# Side-chain requirements of a minibinder against the Francisellaceae arginine repressor

The target is the arginine repressor from Francisellaceae: MSNQDIEYDLQQLILSKEFSSQNDMCNILYQLGYKVSQSKVNRLLKKVGAIKVKNSKGILVYKIPNEPAPPMITDNIGSLITSIKANEVMVTIETAPGSAQLIARVLDYNKKSFEIIGIVAGDDTLFISPSSIKNINKLQKNIENFLLSK

The starting minibinder is: SDESPEEFIARLRREMEAIAARGSSDAVDRELAIVWVRDGRLFRERYPGEGLEQLERIREYFRNR

Co-folded model of the target and the binder:
Amino acid sequence: MSNQDIEYDLQQLILSKEFSSQNDMCNILYQLGYKVSQSKVNRLLKKVGAIKVKNSKGILVYKIPNEPAPPMITDNIGSLITSIKANEVMVTIETAPGSAQLIARVLDYNKKSFEIIGIVAGDDTLFISPSSIKNINKLQKNIENFLLSK
Amino acid sequence: SDESPEEFIARLRREMEAIAARGSSDAVDRELAIVWVRDGRLFRERYPGEGLEQLERIREYFRNR
């Protein structure tokens, strides 16, 4: 089994159950067929971006934030956007040259919050496929509020 | 002769329902997570690029119960 396999399985474990203990995760990884120390698990947790946060019961548990957003440049991301438009089925964003992939990654980080099922990005254009076309204009407004806010 | 992606998903769901029927405990939740991760890996290896949304719905259902 490769390091990519164990890293992916650790991510999936954290998405499936709230863990407060690295030892518990280590034991489960052992049951999954991996031979890893707690020090390896600690390094893997850092690599996947897991952080300890309080859950609804006040217990510190490991969570992975949604898929990585580009750090720190979200404050200026609106300056890269030249238009946001929608038809009946999709939202289309035009960007500065070379910027569409960055914006797609930011939106993908928030995919479930916006009810987006897919994003295709080229060099300066991205298409956003909604979970439902019923509220396409609300989706467009939510994306505009997110990307164009100060 | 081989199991279809849909048959695999149905079997996985039945297995997890049987585990969940034992009750609501940390031990049951741990077992559900192990089964989902292990069989999710097998599914993705056997049927690359198929049924990933269905796997996600299984995870969400059992996590939120």

All structures and effects on binding described here are computational predictions, not measurements.

## The amino terminus and the face of helix 2

The first round builds a variant of the starting design with asparagine in place of Asp2, and it is predicted to be the stronger binder. The substitution removes a negative charge from a loop, but neither residue keeps a contact with the target, so the contacts leave the gain unexplained. This variant becomes the incumbent, the design on which further substitutions are made.

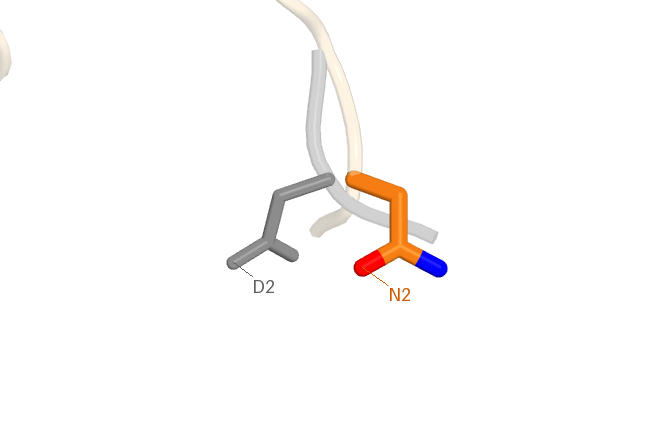
Asparagine (orange) in place of Asp2 (gray), with no target residue (blue in other close-ups) near enough to draw. These views use one predicted model apiece and draw its polar contacts as dashes; the text goes by what most predictions agree on, which may be fewer bonds.

For serine in place of Arg30, computed binding is much weaker. The arginine, on helix 2, lies against target Lys17 and Ile28 and forms a salt bridge with target Asp24. Serine has neither its reach nor its charge, which may be why the variant cannot be placed reliably on the target.

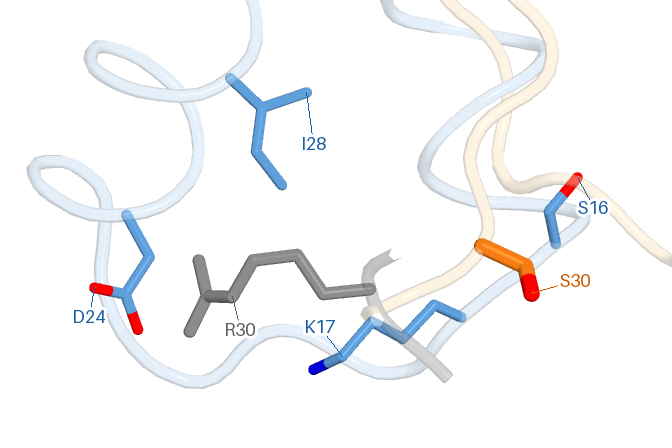
Serine in place of Arg30, overlaid on the earlier pose beside target Lys17, Asp24 and Ile28.

Carrying tyrosine in place of Trp36, the modelled complex appears far less stable than the incumbent's. The tryptophan rests against target Gln12, whereas the tyrosine variant has no well-defined binding mode. In this sequence context, the larger ring may help to seat helix 2.

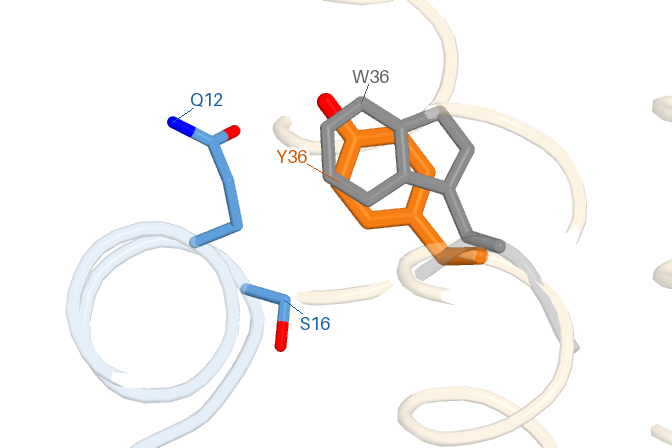
Tyrosine in place of Trp36, with target Gln12 and Ser16.

## The connecting loop and the flanking helices

With asparagine in place of Gly49 and leucine in place of Glu50, the next variant is predicted to be much the weaker binder. In the incumbent's loop, the Gly49 backbone hydrogen-bonds to target Ser113 and Asn142, and Glu50 pairs with target Lys138. The variant's placement is uncertain, and either lost flexibility or lost charge could be responsible.

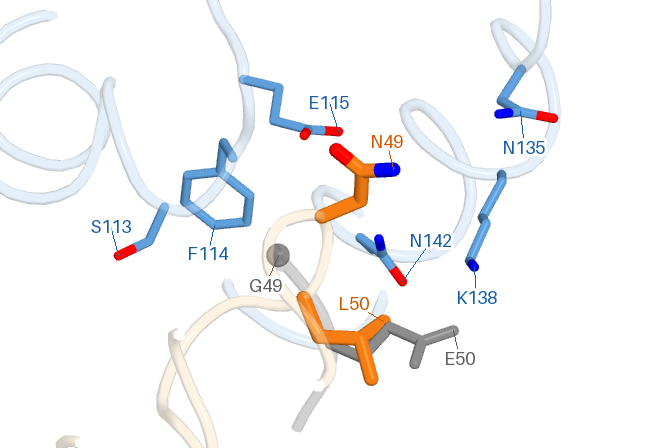
Asparagine and leucine in place of Gly49 and Glu50, overlaid on the earlier pose near target Ser113, Lys138 and Asn142.

Leucine in place of Ile58 gives much weaker computed binding. Neither isomer consistently touches the target from this helix 3 position, so the contacts offer no explanation.

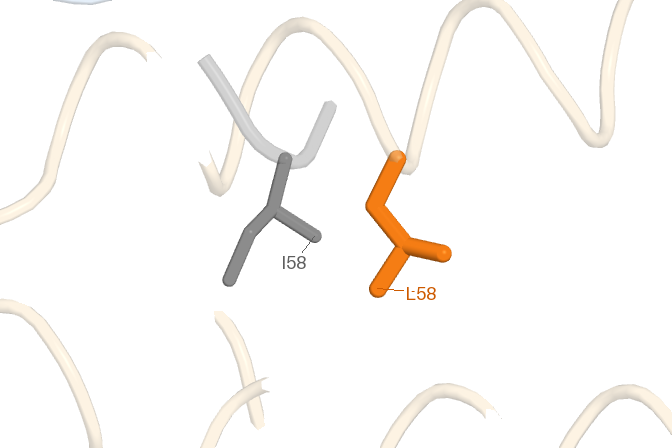
Leucine in place of Ile58, with no target residue close enough to draw.

With threonine in place of Gly49, the predicted complex appears far less stable. Threonine meets target Phe114, Asn142 and Phe146, but the glycine's backbone hydrogen bonds disappear, and binder Arg30 loses its packing against target Lys17. A β-branched residue may be unable to adopt the loop conformation that glycine allows.

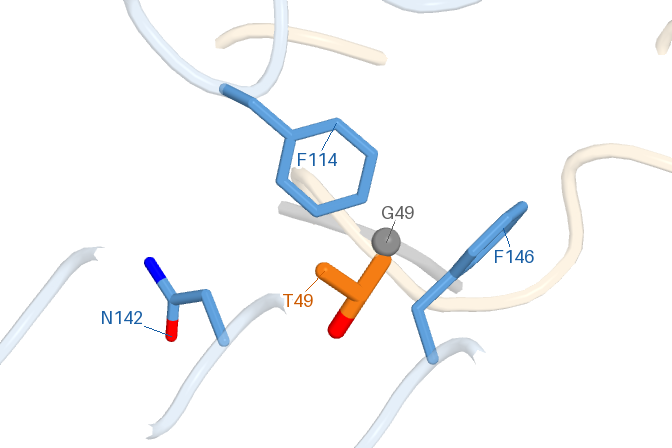
Threonine in place of Gly49, shown in the new pose with target Phe114, Asn142 and Phe146.

The variant with arginine in place of Glu15 is expected to bind about as well as the incumbent. This helix 1 position has no lasting target contact with either charge, which is consistent with the neutral result. Glu15 is retained.

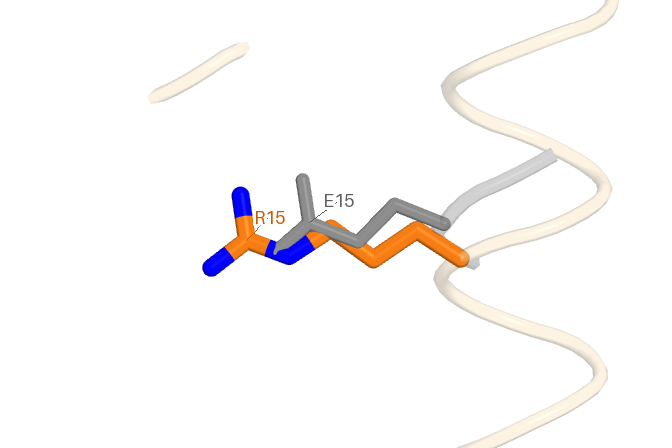
Arginine in place of Glu15, with no target residue near enough to show.

For tryptophan in place of Arg57 together with histidine in place of Arg63, computed binding is far weaker. On helix 3, Arg57 only grazes target Ser149 and Lys150, while Arg63 hydrogen-bonds to the backbone of target Leu15, despite the like charge of target Lys63 nearby. The variant docks in no dependable way, and the two effects cannot be separated.

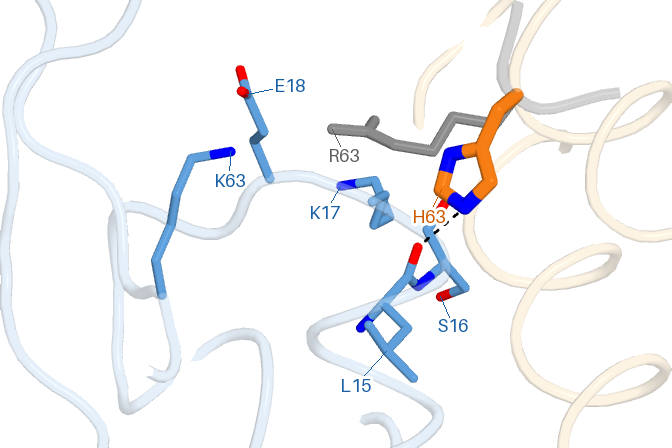
Histidine in place of Arg63, with target Leu15, Ser16 and Lys63.

Carrying glycine in place of Gln54, the modelled complex appears much less stable. The glutamine has no persistent target contact, yet the variant lacks a clear binding mode. Glycine favors helices poorly and may loosen helix 3.

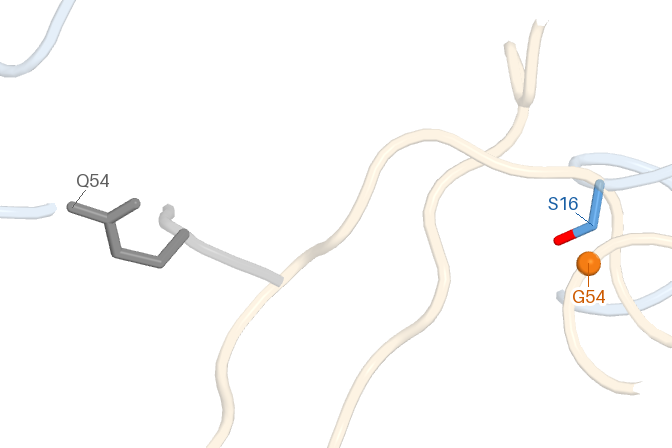
Glycine in place of Gln54, overlaid on the earlier pose near target Ser16.

Arginine in place of Asn64 yields a much weaker predicted binder. Neither residue engages the target steadily, but helix 2 contacts change: Ile34 gains target Gln31, while Asp26 and Arg30 both lose target Lys17. Releasing that lysine may account for the decline.

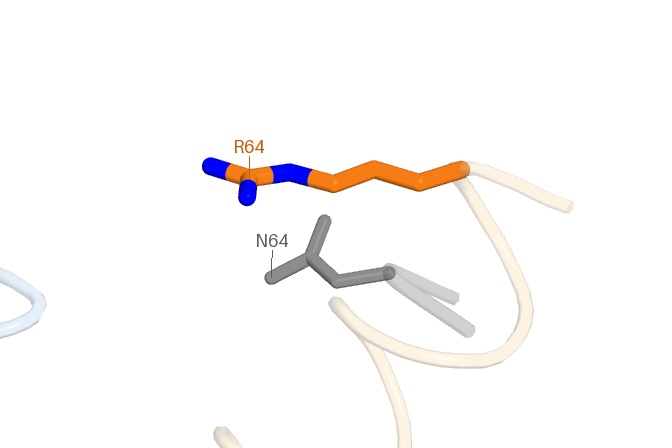
Arginine in place of Asn64, with no target residue within drawing range.

## The arginines of helices 2 and 3

Computed binding is much weaker for valine in place of Arg30. Valine preserves the packing against target Lys17 and Ile28 but cannot form the salt bridge to target Asp24. New contacts, from binder Ile34 and Arg38 to target Gln31 and from binder Glu56 to target Tyr109, apparently fail to compensate.

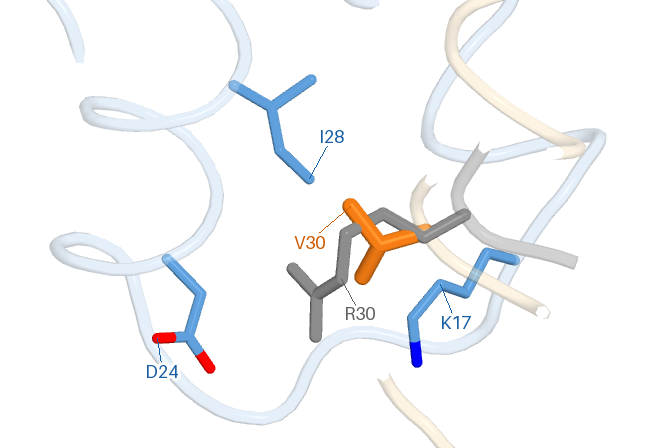
Valine in place of Arg30, with target Lys17, Asp24 and Ile28.

With tryptophan in place of Arg44, the predicted complex appears far less stable. The arginine both lies against target Tyr8 and hydrogen-bonds to it. No reliable arrangement emerges for the variant, suggesting that a rigid, bulky ring fits poorly where the flexible chain sat.

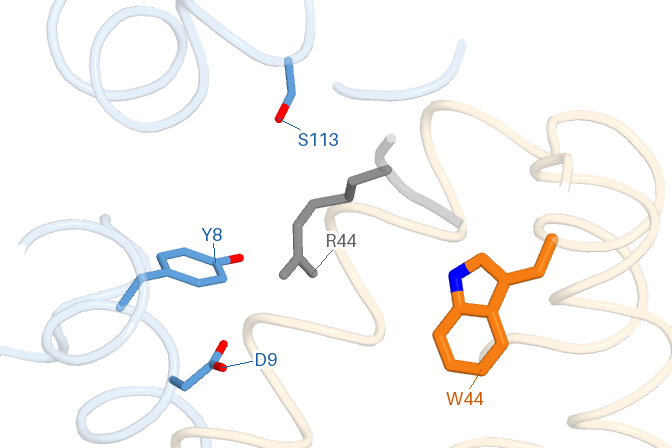
Tryptophan in place of Arg44, overlaid on the earlier pose with target Tyr8, Asp9 and Ser113.

The variant with tyrosine in place of Arg41 is predicted to be by far the weaker binder. The salt bridge to target Asp9 is lost and the binder docks differently, with the tyrosine against target Pro70 and Arg105. The charge pair probably helps to fix the original orientation.

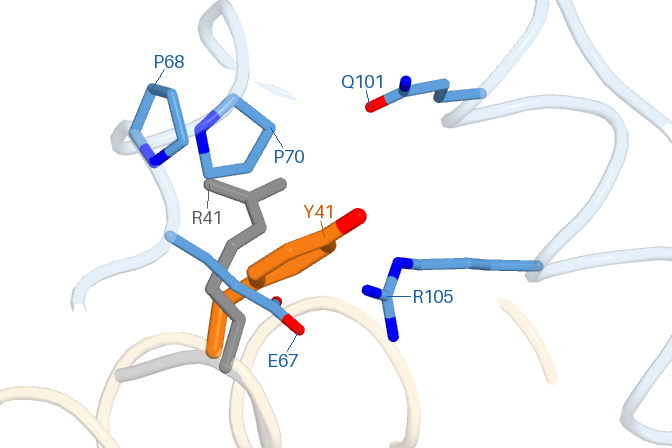
Tyrosine in place of Arg41, shown in the new pose with target Pro70 and Arg105.

Valine in place of Gly49, combined with lysine in place of Arg63, gives much weaker computed binding. The original residues hydrogen-bond to the target backbone at Ser113 and Leu15, respectively, and the variant's position is unresolved. Either substitution could be at fault, although valine shares the β-branching of the earlier threonine.

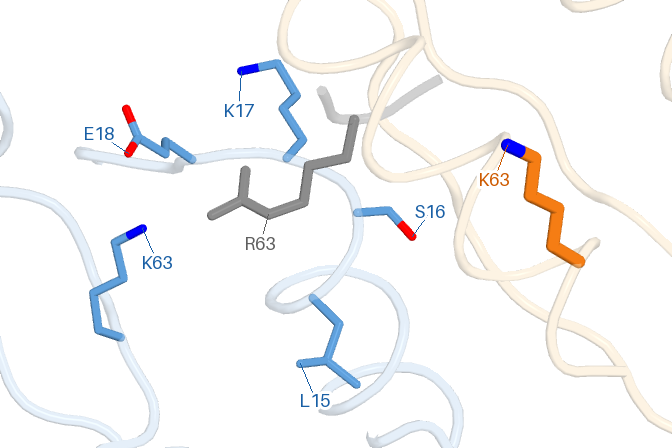
Lysine in place of Arg63, overlaid on the earlier pose near target Leu15, Ser16 and Lys63.

## Helix 2 between target Tyr8 and Lys17

The incumbent enters this round with Asn2 as its only change. Carrying serine in place of Arg30 and leucine in place of Gly40, the modelled complex appears more stable. Ser30 keeps only the contact with target Lys17, while Leu40 reaches target Tyr8 and Gln12, where glycine had no steady partner. The binder shifts, bringing its Ile34 against target Gln31, and its Arg38 onto target Leu32 and into a hydrogen bond with the Gln31 backbone.

Because Ser30 alone fares badly in the same background, the leucine makes the difference, plausibly by adding nonpolar surface and stiffening the helix. Whether the serine helps alongside it is untested. Both are carried forward.

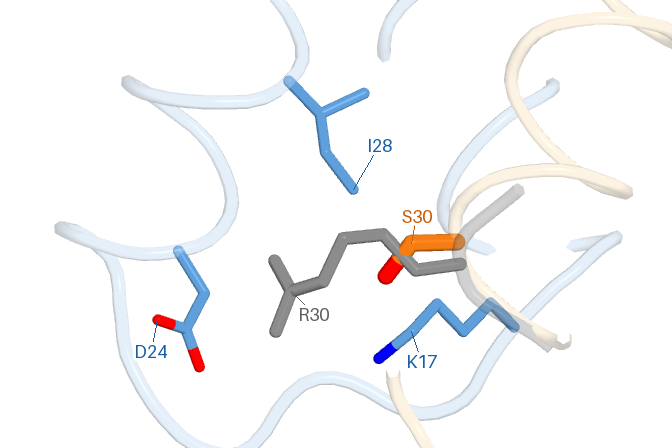
Serine in place of Arg30, with target Lys17, Asp24 and Ile28.

Built from this new incumbent, the variant with tyrosine in place of Ser30 is predicted to be a much weaker binder. Serine sits against target Lys17, whereas the tyrosine variant finds no convincing fit. The shifted helix may leave too little room for a ring.

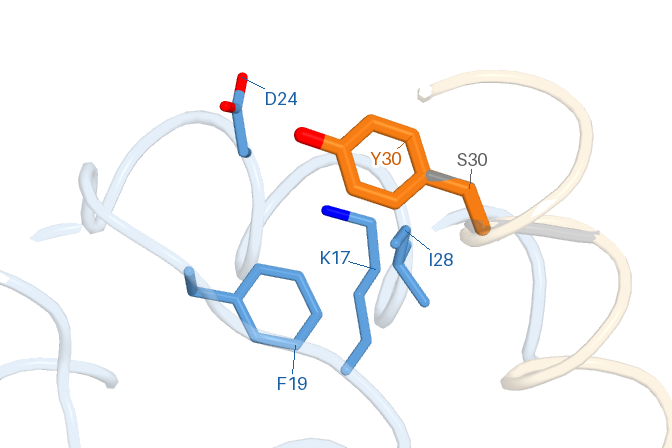
Tyrosine in place of Ser30, overlaid on the earlier pose with target Lys17, Phe19, Asp24 and Ile28.

For tyrosine in place of Trp36, now tried alongside Ser30 and Leu40, computed binding is tighter. Here the tryptophan hydrogen-bonds to target Gln12, while tyrosine merely brushes target Gln12 and Ser16, so the contacts do not explain the gain. The reversal of the earlier result suggests that the shifted helix depends less on the larger ring. Tyr36 joins the incumbent.

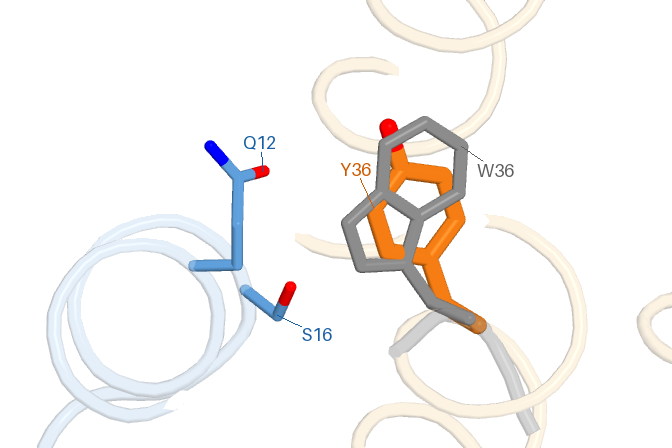
Tyrosine in place of Trp36, beside target Gln12 and Ser16.

With lysine in place of Arg44, the predicted complex appears about as stable as the incumbent's. Contact with target Tyr8 becomes marginal, and binder Arg63 no longer rests on target Ser16. Another long, positive side chain seems adequate here, but Arg44 is kept.

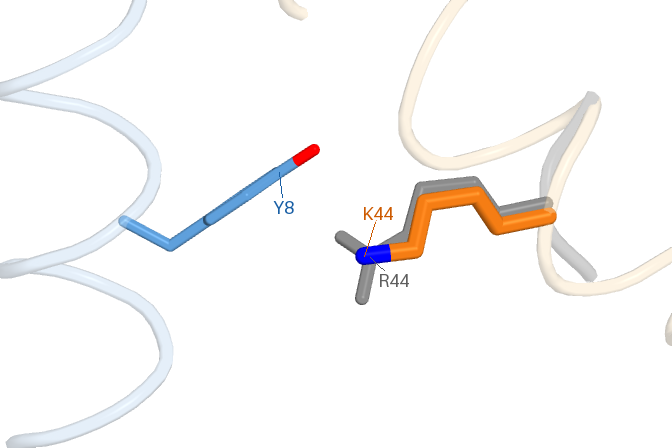
Lysine in place of Arg44, with target Tyr8.

The variant with asparagine in place of Arg41 and valine in place of Arg44 is expected to be much the weaker binder. A neutral hydrogen bond replaces the salt bridge to target Asp9, and position 44 trades target Tyr8 for Ser113. Both changes may contribute, and this round does not distinguish them.

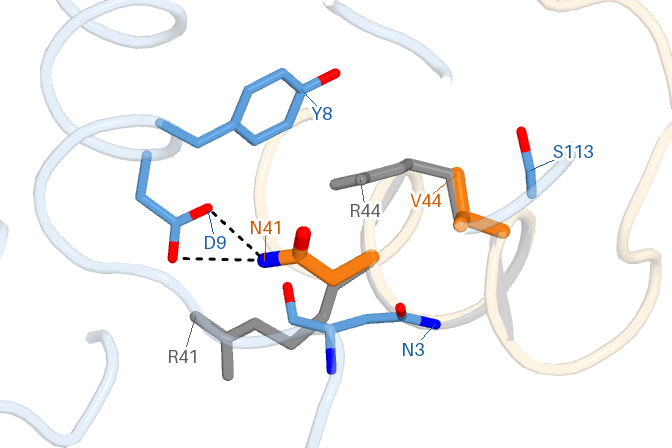
Asparagine and valine in place of Arg41 and Arg44, shown in the new pose with target Tyr8, Asp9 and Ser113.

## The interface as a whole

The best design carries Asn2, Ser30, Tyr36 and Leu40, and is predicted, with a confidently modelled interface, to bind far better than the starting design: SNESPEEFIARLRREMEAIAARGSSDAVDSELAIVYVRDLRLFRERYPGEGLEQLERIREYFRNR

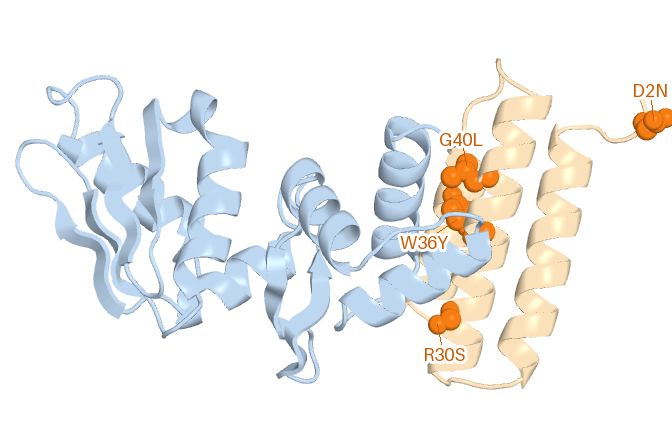
The final complex, with the target pale blue, the binder pale orange and side chains that differ from the start as orange spheres.

The predictions favor a binder whose helix 2 combines nonpolar packing with flanking charge pairs. Leu40 covers target Tyr8 and Gln12, Val37 sits among target Asp9, Gln12, Leu13 and Leu32, and Ile34 meets target Ile28 and Gln31. On either side, binder Arg41 pairs with target Asp9 and binder Asp26 with target Lys17. From helix 3, Arg59 hydrogen-bonds to target Gln12, and Arg63 to the backbone of target Ile14 and Leu15. The roles of Asp26, Ile34, Val37 and Arg59 rest on modelled contacts alone.

They also favor arginine or lysine at binder position 44 and glycine at 49. Serine at 30 succeeds only with Leu40, and tyrosine at 36 only with both. The changes to avoid are aromatic rings at 30, 41 and 44, β-branching at 49 and, despite their lack of direct contacts, the helix 3 substitutions to glycine at 54, leucine at 58 and arginine at 64.